Mutating a nanobody against a bacterial GIY-YIG domain-containing protein

The target, a GIY-YIG domain-containing protein: MGTRQYWTYILVSGSGNAMYIGVTNDLERRIWEHRNGQGSEFARKYRATRLVYAEEYDNPNDAIAREKQLKGWRRERKNELVRTINPEFRDLMPSE

The starting nanobody, numbered sequentially along its chain: QVQLQESGGGLVQAGGSLRLSCAASGRTSSLPSMGWFRQAPGKEREFVATISKSGGLTYYTDSVKGRFTISRDNAKNTVYLQMNSLKPDDTAVYYCAATRLRGVVSPNPENYDYWGQGTQVTVSS

Predicted structure:
């Protein structure tokens, strides 16, 4: 039985003003979807396509619980979480 | 209770290649993200590359993008750094690091709990 990986992730728009939080079992495919306008309505509308944070889980319930937790945080608290690992808000999955 | 041992360093001419290895031993069954850092004389330790537990996310500092490739073989508990097109500015002691922080890919050295002793890479012009 192969172990699936689950991701809780944060995207920001080019300006950083829009932030989207999601869960997926295939991070590369999901980021591609967001970048090609096939992600969530919110992410598409605000062009939230830059991956600035990601957490990897073995258990989908843990990833989903984390997503719900993060969605409940005020924006500055989410910004501080990103800064702990990515202070410059760099794209962690840059296009080539 | 994890030990990290780097190998593969040495002297190489500019434009050359080296492959660093970092073998993890001890209680390695749950090693999450691993990475490489480097420190040149008189400088602070700087981030080079990191890789998630599954290998599904890698991230590089700008100065090594396109030249260095991080990979891992979880069956061997080993992470690698393939360094191509080496430049004198790449001269440093290279350190392998691992975090117990599950799930994150981090360029921040404060997020890493285990460190190797380092391997010297010297790039001559």
């Amino acid at each position: 039985m192969g172990t699936r990986q689950y991701w809780t992730y944060i995207l920001v728009s080019g300006s950083g003003n829009a932030m989207y939080i999601g869960v997926t079992n295939d991070l590369e495919r999901r980021i591609w979807e967001h970048r090609n306008g096939q992600g969530s309505e919110f992410a598409r509308k605000y062009r939230a396509t830059r991956l600035v944070y990601a957490e990897e889980y073995d258990n989908p319930n843990d990833a989903i619980a984390r997503e719900k937790q993060l969605k409940g945080w005020r924006r500055e608290r989410k910004n501080e979480l990103v800064r702990t690992i990515n202070p410059e808000f760099r794209d962690l999955m840059p296009s080539e | 209770q994890v030990q990290l041992q780097e190998s593969g360093g040495g002297l190489v001419q500019a434009g050359g290649s080296l492959r660093l290895s970092c073998a993890a031993s001890g209680r390695t069954s749950s090693l999450p993200s691993m990475g490489w850092f480097r420190q040149a004389p008189g400088k602070e330790r700087e981030f080079v590359a990191t890789i998630s537990k599954s290998g599904g996310l890698t991230y590089y500092t700008d100065s090594v993008k396109g030249r260095f490739t991080i990979s891992r073989d979880n069956a061997k508990n080993t992470v690698y750094l393939q360094m191509n097109s080496l430049k004198p500015d790449d001269t440093a002691v290279y350190y392998c690091a691992a975090t117990r922080l599950r799930g994150v890919v981090s360029p921040n050295p404060e997020n890493y709990d285990y460190w190797g002793q380092g391997t010297q890479v010297t790039v001559s012009s």

All structures and effects described here are computed predictions, evaluated at the binding interface, and none is measured.

Problem: The binder's Ser106, in CDR3, rests against the target's helical Ile85. What does Ser106Pro do?

Solution: Predicted affinity is about the same, so the starting design remains the parent, the best design so far. Proline keeps the contact with the target's Ile85 and reaches its Leu92 too, but the extra nonpolar contact brings no evident benefit.

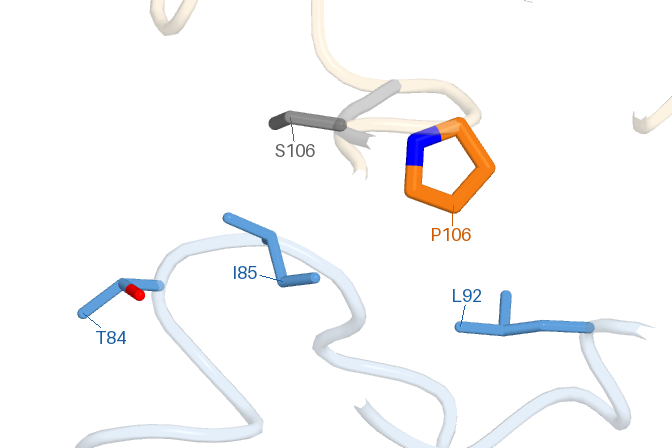
Ser106Pro, with the old side chain in gray, the new one in orange, and the target's Thr84, Ile85 and Leu92 in blue. These views use one predicted model apiece and draw its polar contacts as dashes; only those that persist from model to model count as bonds in the text.

Problem: Further along CDR3, Pro107 grazes the target's Ile85, and Asn108 hydrogen bonds to the backbone of its Thr84. How do Pro107Arg and Asn108Gly fare together?

Solution: The pair underperforms badly in silico and is dropped. The binder can no longer be placed reliably. Losing the asparagine's hydrogen bond, loosening the loop or adding a long charged side chain could each be responsible.

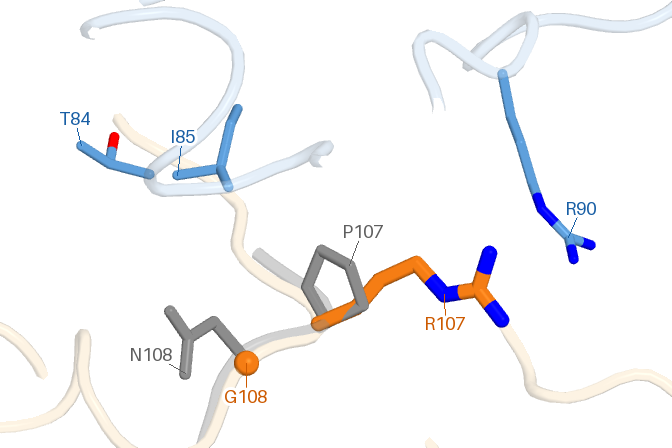
Pro107Arg and Asn108Gly, with the target's Thr84, Ile85 and Arg90.

Problem: Asn111, also in CDR3, makes its own hydrogen bond to the backbone of the target's Thr84. What happens with Asn111Leu?

Solution: Predicted affinity is lower, and the parent stays. The binder's Leu111 and Val104 both settle against the target's Ile85, but the hydrogen bond is gone. Nonpolar contact seems a poor substitute for it.

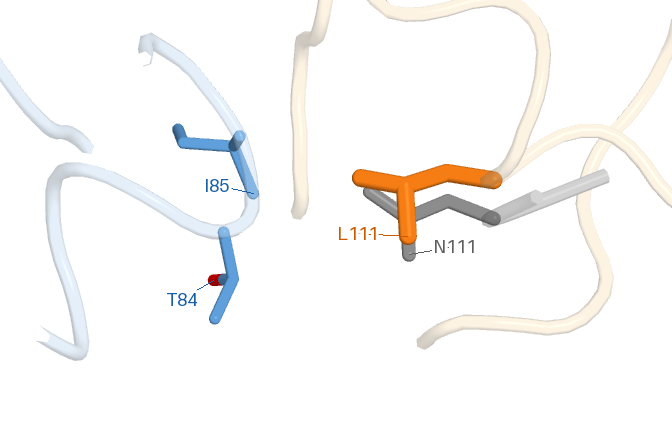
Asn111Leu beside the target's Thr84 and Ile85.

Problem: In CDR2, Ser52 lightly contacts the target's Trp7 and Glu56. What if Ser52Asn is combined with Asn111Asp, which alters the hydrogen bond partner of the target's Thr84?

Solution: This round underperforms by a wide margin in silico, with no dependable model of the complex. One mutation adds bulk and the other adds negative charge, and this round alone cannot separate their effects.

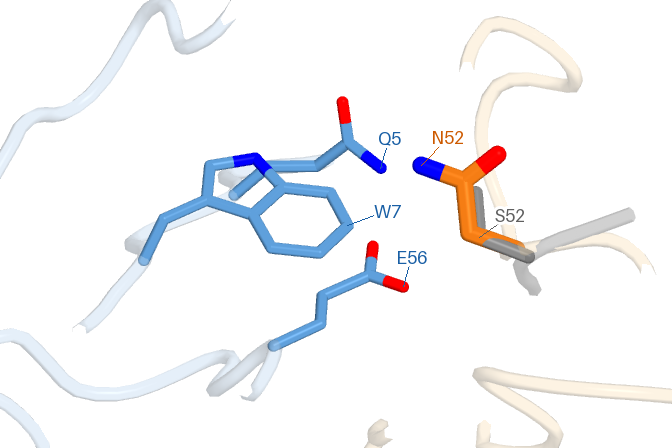
Ser52Asn near the target's Gln5, Trp7 and Glu56.

Problem: The binder's Val105, in CDR3, only brushes the target's Ala54 and Ile85. Does Val105Asn make a difference?

Solution: Predicted affinity is essentially unchanged, and the parent is kept. The asparagine just reaches the target's Leu92, while the binder's Gly103 gains a backbone hydrogen bond to the target's Tyr53. The side chain at 105 probably contributes little.

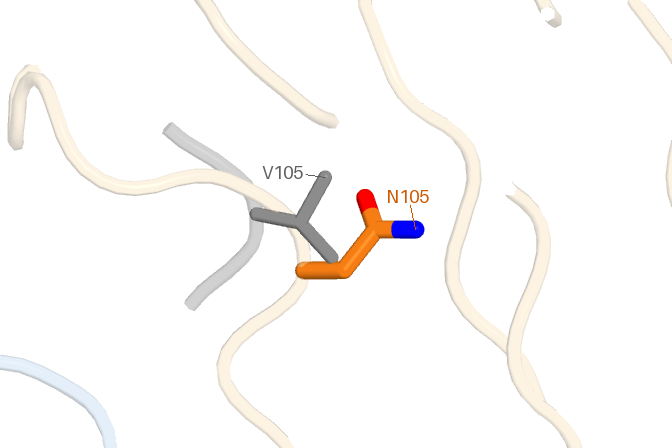
Val105Asn, with no target residue close enough to be drawn.

Problem: In CDR2, Gly56 skims the target's Trp7, and Leu57 nestles against its Trp7 and Leu27. What comes of Gly56Ala with Leu57Tyr?

Solution: Predicted affinity is far lower, the binding mode becomes uncertain, and both mutations are discarded. Tyrosine may be too large for the hydrophobic patch that leucine occupies, or the loop may need a backbone shape that glycine adopts more easily.

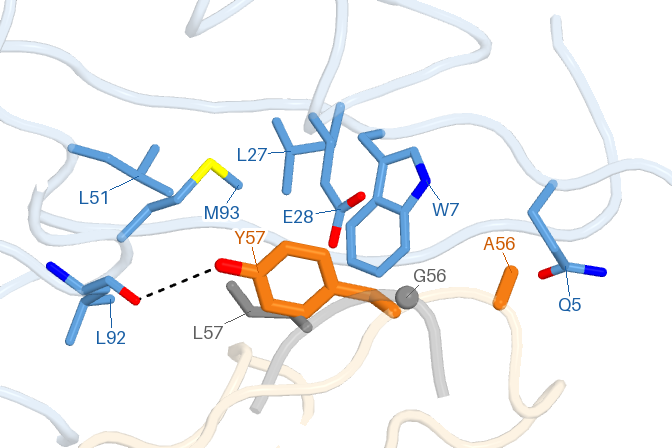
Gly56Ala and Leu57Tyr, with target residues including Trp7, Leu27 and Leu51.

Problem: Arg102, in CDR3, makes only glancing contact with the target's Glu56. How does Arg102Thr compare?

Solution: It underperforms the parent in silico. Threonine has no consistent partner, although the binder's Ser52 now leans on the target's Trp7, and its Val104 and Asn111 on the target's Ile85. These contacts don't explain the decline. Arginine's reach and positive charge may matter near the target's acidic Glu55 and Glu56.

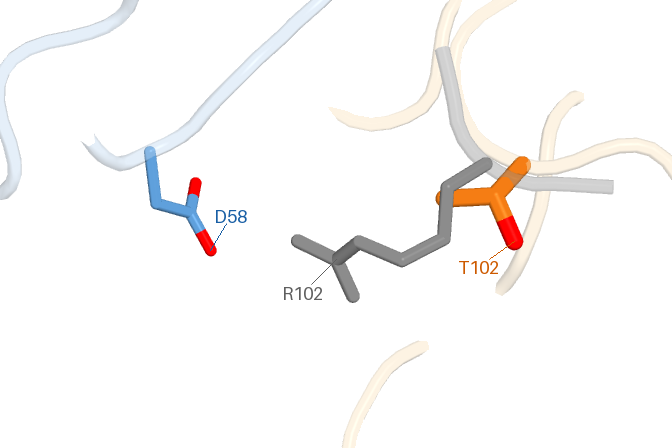
Arg102Thr, with the target's Asp58.

Problem: The parent's Asn111 still hydrogen bonds to the backbone of the target's Thr84. What does an aromatic ring do there, in Asn111Phe?

Solution: The result is lower predicted affinity, so asparagine stays. The ring lies across the target's Thr84 and Ile85 without the hydrogen bond, and the binder's Leu57 loses contact with the target's Trp7. As with leucine, hydrophobic surface apparently cannot replace the amide.

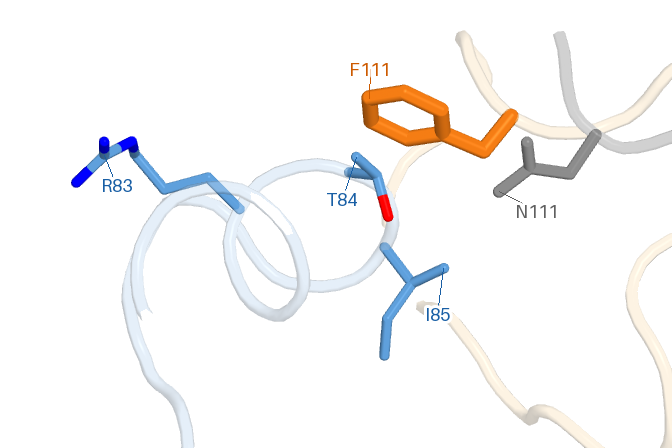
Asn111Phe next to the target's Arg83, Thr84 and Ile85.

Problem: Aspartate has nearly the same shape as the asparagine that bonds to the target's Thr84. How does Asn111Asp do alone?

Solution: It underperforms severely in silico and yields no trustworthy complex. Aspartate cannot donate a hydrogen bond, and it would likely point a negative charge at backbone carbonyls near the end of the target's helix. This mutation is enough to account for the earlier result with Ser52Asn, whose own effect remains unknown.

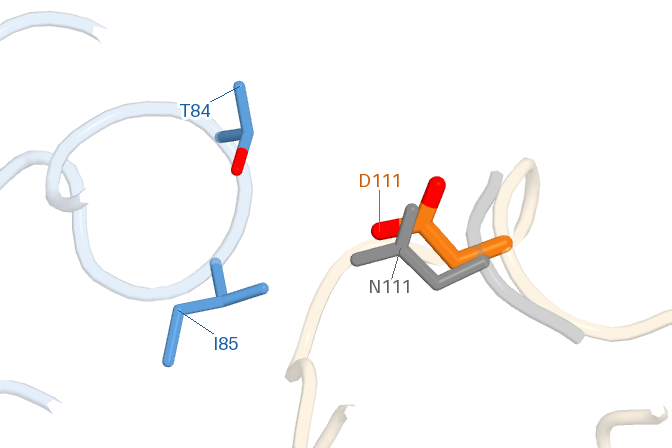
Asn111Asp laid onto the parent's pose, with the target's Thr84 and Ile85.

Problem: Val104, in CDR3, sits loosely by the target's strand residues Tyr53, Ala54 and Glu55, and by its Ile85. What is the effect of Val104Ala?

Solution: Predicted affinity is higher, and this design becomes the parent. Alanine fits against the target's Trp7 and Ala54 and forms a backbone-to-backbone hydrogen bond with the latter. The smaller side chain probably lets the loop come close enough to pair with the strand.

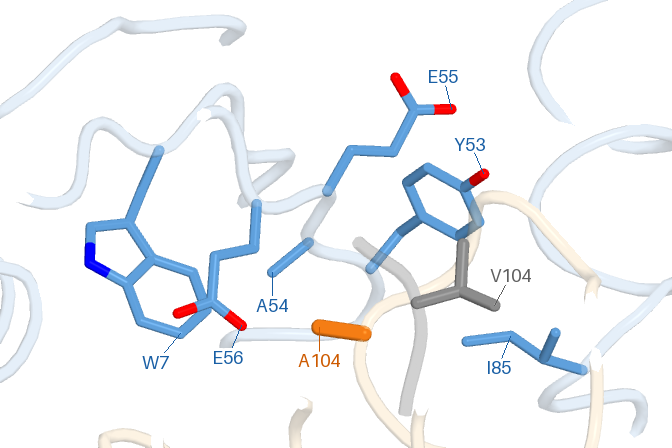
Val104Ala among the target's Trp7, Tyr53, Ala54, Glu55, Glu56 and Ile85.

Problem: The binder's Ser54, in CDR2, touches the target's Gln5 and hydrogen bonds to its Glu56 through both backbone and side chain. What does Ser54Asn change?

Solution: The variant underperforms its new parent in silico and is set aside. Only the backbone bond to the target's Glu56 survives. Serine's short hydroxyl side chain seems to suit a spacing that the longer amide does not.

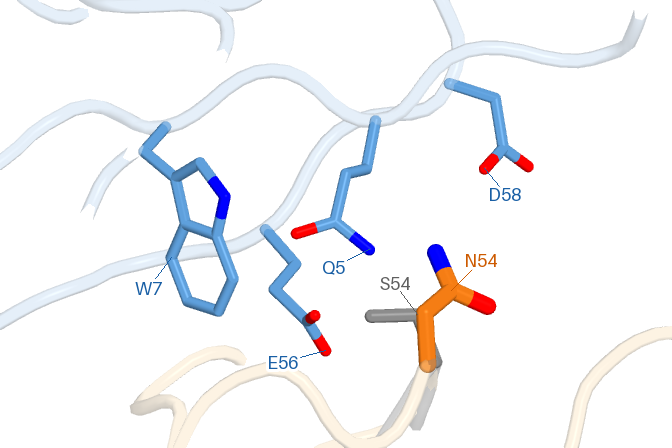
Ser54Asn, with the target's Gln5, Trp7, Glu56 and Asp58.

Problem: In the current parent, Arg102 lies along the target's Glu55 and Arg66, close to the latter's like charge. How does Arg102Tyr fare?

Solution: Predicted affinity drops steeply, and no convincing pose emerges. Any relief from repulsion is apparently outweighed. Taken with the threonine result, this suggests the site favors a long, flexible, positive side chain.

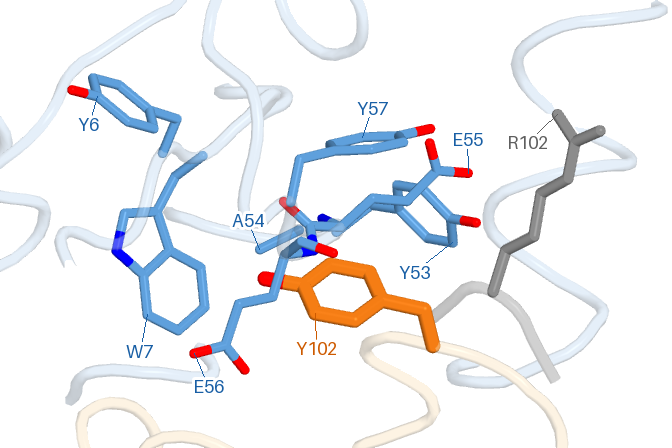
Arg102Tyr laid onto the parent's pose, with target residues including Glu55, Glu56 and Tyr57.

Problem: The binder's Ser52 now rests on the target's Trp7, and its Ser54 still engages the target's Gln5 and Glu56. What about Ser52Gly with Ser54Tyr?

Solution: Together they greatly underperform in silico, leaving the binder's placement unresolved. Tyrosine may crowd a spot where even asparagine is unfavorable, but glycine also removes a side chain contact, so neither can be singled out.

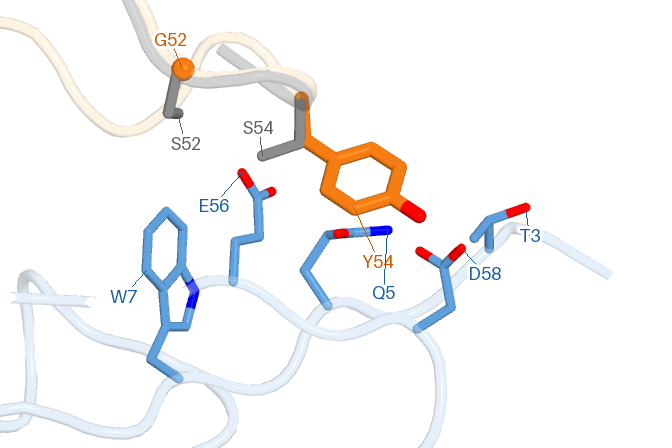
Ser52Gly and Ser54Tyr laid onto the parent's pose, with target residues including Gln5, Trp7 and Glu56.

Problem: Tyr59, in CDR2, lies against the target's loop residues Arg90, Leu92 and Pro94. What follows from Tyr59Arg plus Ser54Glu, at the serine bonded to the target's Glu56?

Solution: Predicted affinity is much lower, without a reliable pose, and the parent stands. Each mutation could set like charges together, glutamate by the target's Glu56 and arginine by its Arg90. Losing the aromatic ring may also contribute.

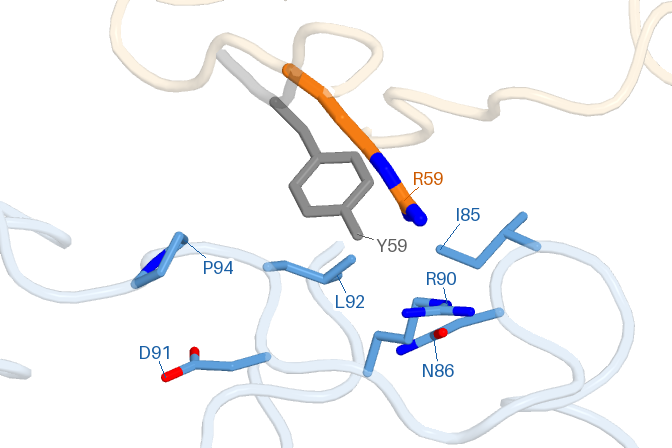
Tyr59Arg, with target residues including Arg90, Asp91, Leu92 and Pro94.

Problem: Lys53, in CDR2, uses its backbone to hydrogen bond to the target's Glu56, while Pro107 in CDR3 grazes the target's Ile85. How do Lys53Arg and Pro107Thr do as a pair?

Solution: They outperform the parent in silico, and both are carried forward. Arginine keeps the backbone bond and adds a salt bridge to the target's Asp58 and a hydrogen bond to its Gln5. Threonine bonds to the backbone of the target's Ile85 through both its side chain and its own backbone, which, unlike proline's, has an NH to offer. The binder's Ala104 also gains contact with the target's Glu55, and its Asn108 regains the bond to the target's Thr84. Either mutation, or both, could drive the improvement.

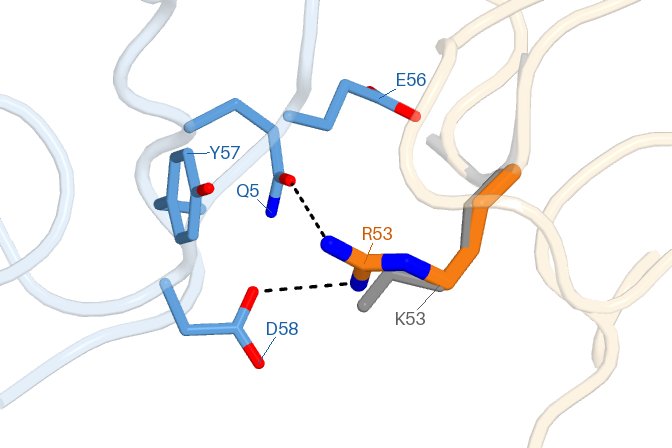
Lys53Arg, with the target's Gln5, Glu56, Tyr57 and Asp58.

Problem: In this parent, Arg102 still lies along the target's Glu55 and Arg66, and it also hydrogen bonds to the target's Tyr57. What does Arg102Tyr do in this setting?

Solution: It again underperforms heavily in silico, and the complex cannot be modelled with confidence. The gains elsewhere do not rescue it, which supports the inference that arginine's length and charge matter here.

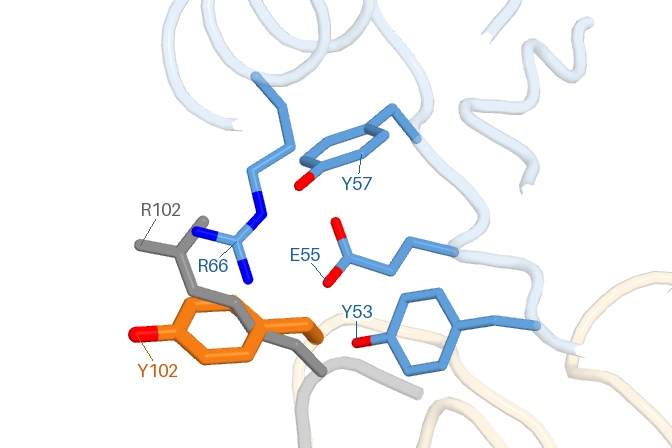
Arg102Tyr, with the target's Tyr53, Glu55, Tyr57 and Arg66.

Problem: Leu101, in CDR3, makes marginal contact with the target's Ile85. What does removing its side chain with Leu101Gly do?

Solution: Predicted affinity is higher, and the mutation is kept. Glycine has no lasting contact with the target, but the binder's Ser52 gains a hydrogen bond to the target's Glu56. The benefit is probably indirect, with less bulk or more flexibility letting the loops settle.

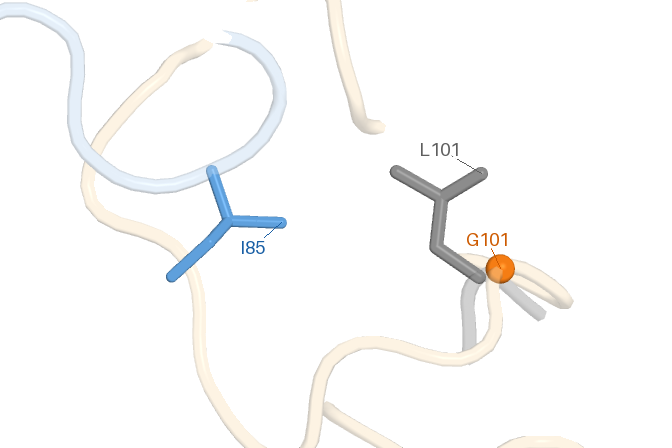
Leu101Gly near the target's Ile85.

The best design overall carries Lys53Arg, Leu101Gly, Val104Ala and Pro107Thr. Its interface is modelled confidently, and its predicted affinity is far higher than the starting design's.

Its sequence: QVQLQESGGGLVQAGGSLRLSCAASGRTSSLPSMGWFRQAPGKEREFVATISRSGGLTYYTDSVKGRFTISRDNAKNTVYLQMNSLKPDDTAVYYCAATRGRGAVSTNPENYDYWGQGTQVTVSS

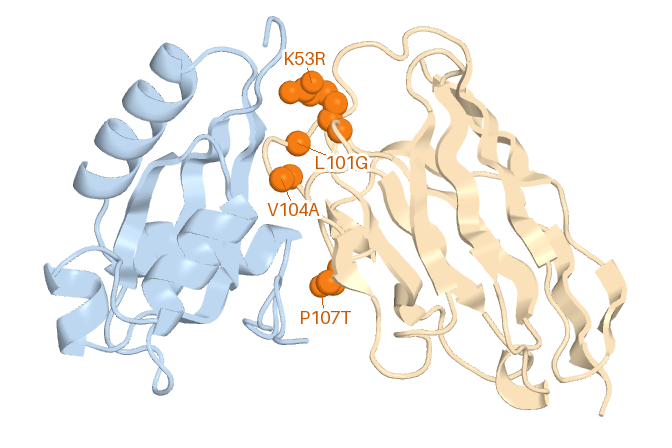
The final complex, with the target in pale blue, the binder in pale orange, and side chains that differ from the start as orange spheres.

The predictions favor a binder that lies close along the target's strand from Ala54 to Tyr57. In CDR2, that means small serines at 52 and 54 bonding to the target's Glu56, with Arg53 reaching its Asp58. In CDR3, it means a small residue at 104 for backbone pairing with the target's Ala54, arginine at 102 despite the target's nearby Arg66, and glycine over leucine at 101.

At the target's Thr84 and Ile85, the models favor neutral polar residues that can bond to backbone, as the binder's Ser106, Thr107 and Asn108 do. Asparagine is also preferred at binder position 111, although in the final model it only rests against the target's Thr84. The binder's Leu57 covers the target's Trp7 and Leu27, and its Tyr59 covers the target's Arg90, Leu92 and Pro94, though neither was mutated alone.

The predictions argue against larger side chains at binder position 54, threonine or tyrosine at 102, and hydrophobic or especially acidic residues at 111. On this surface, close fit and well-placed hydrogen bonds appear to count for more than added bulk.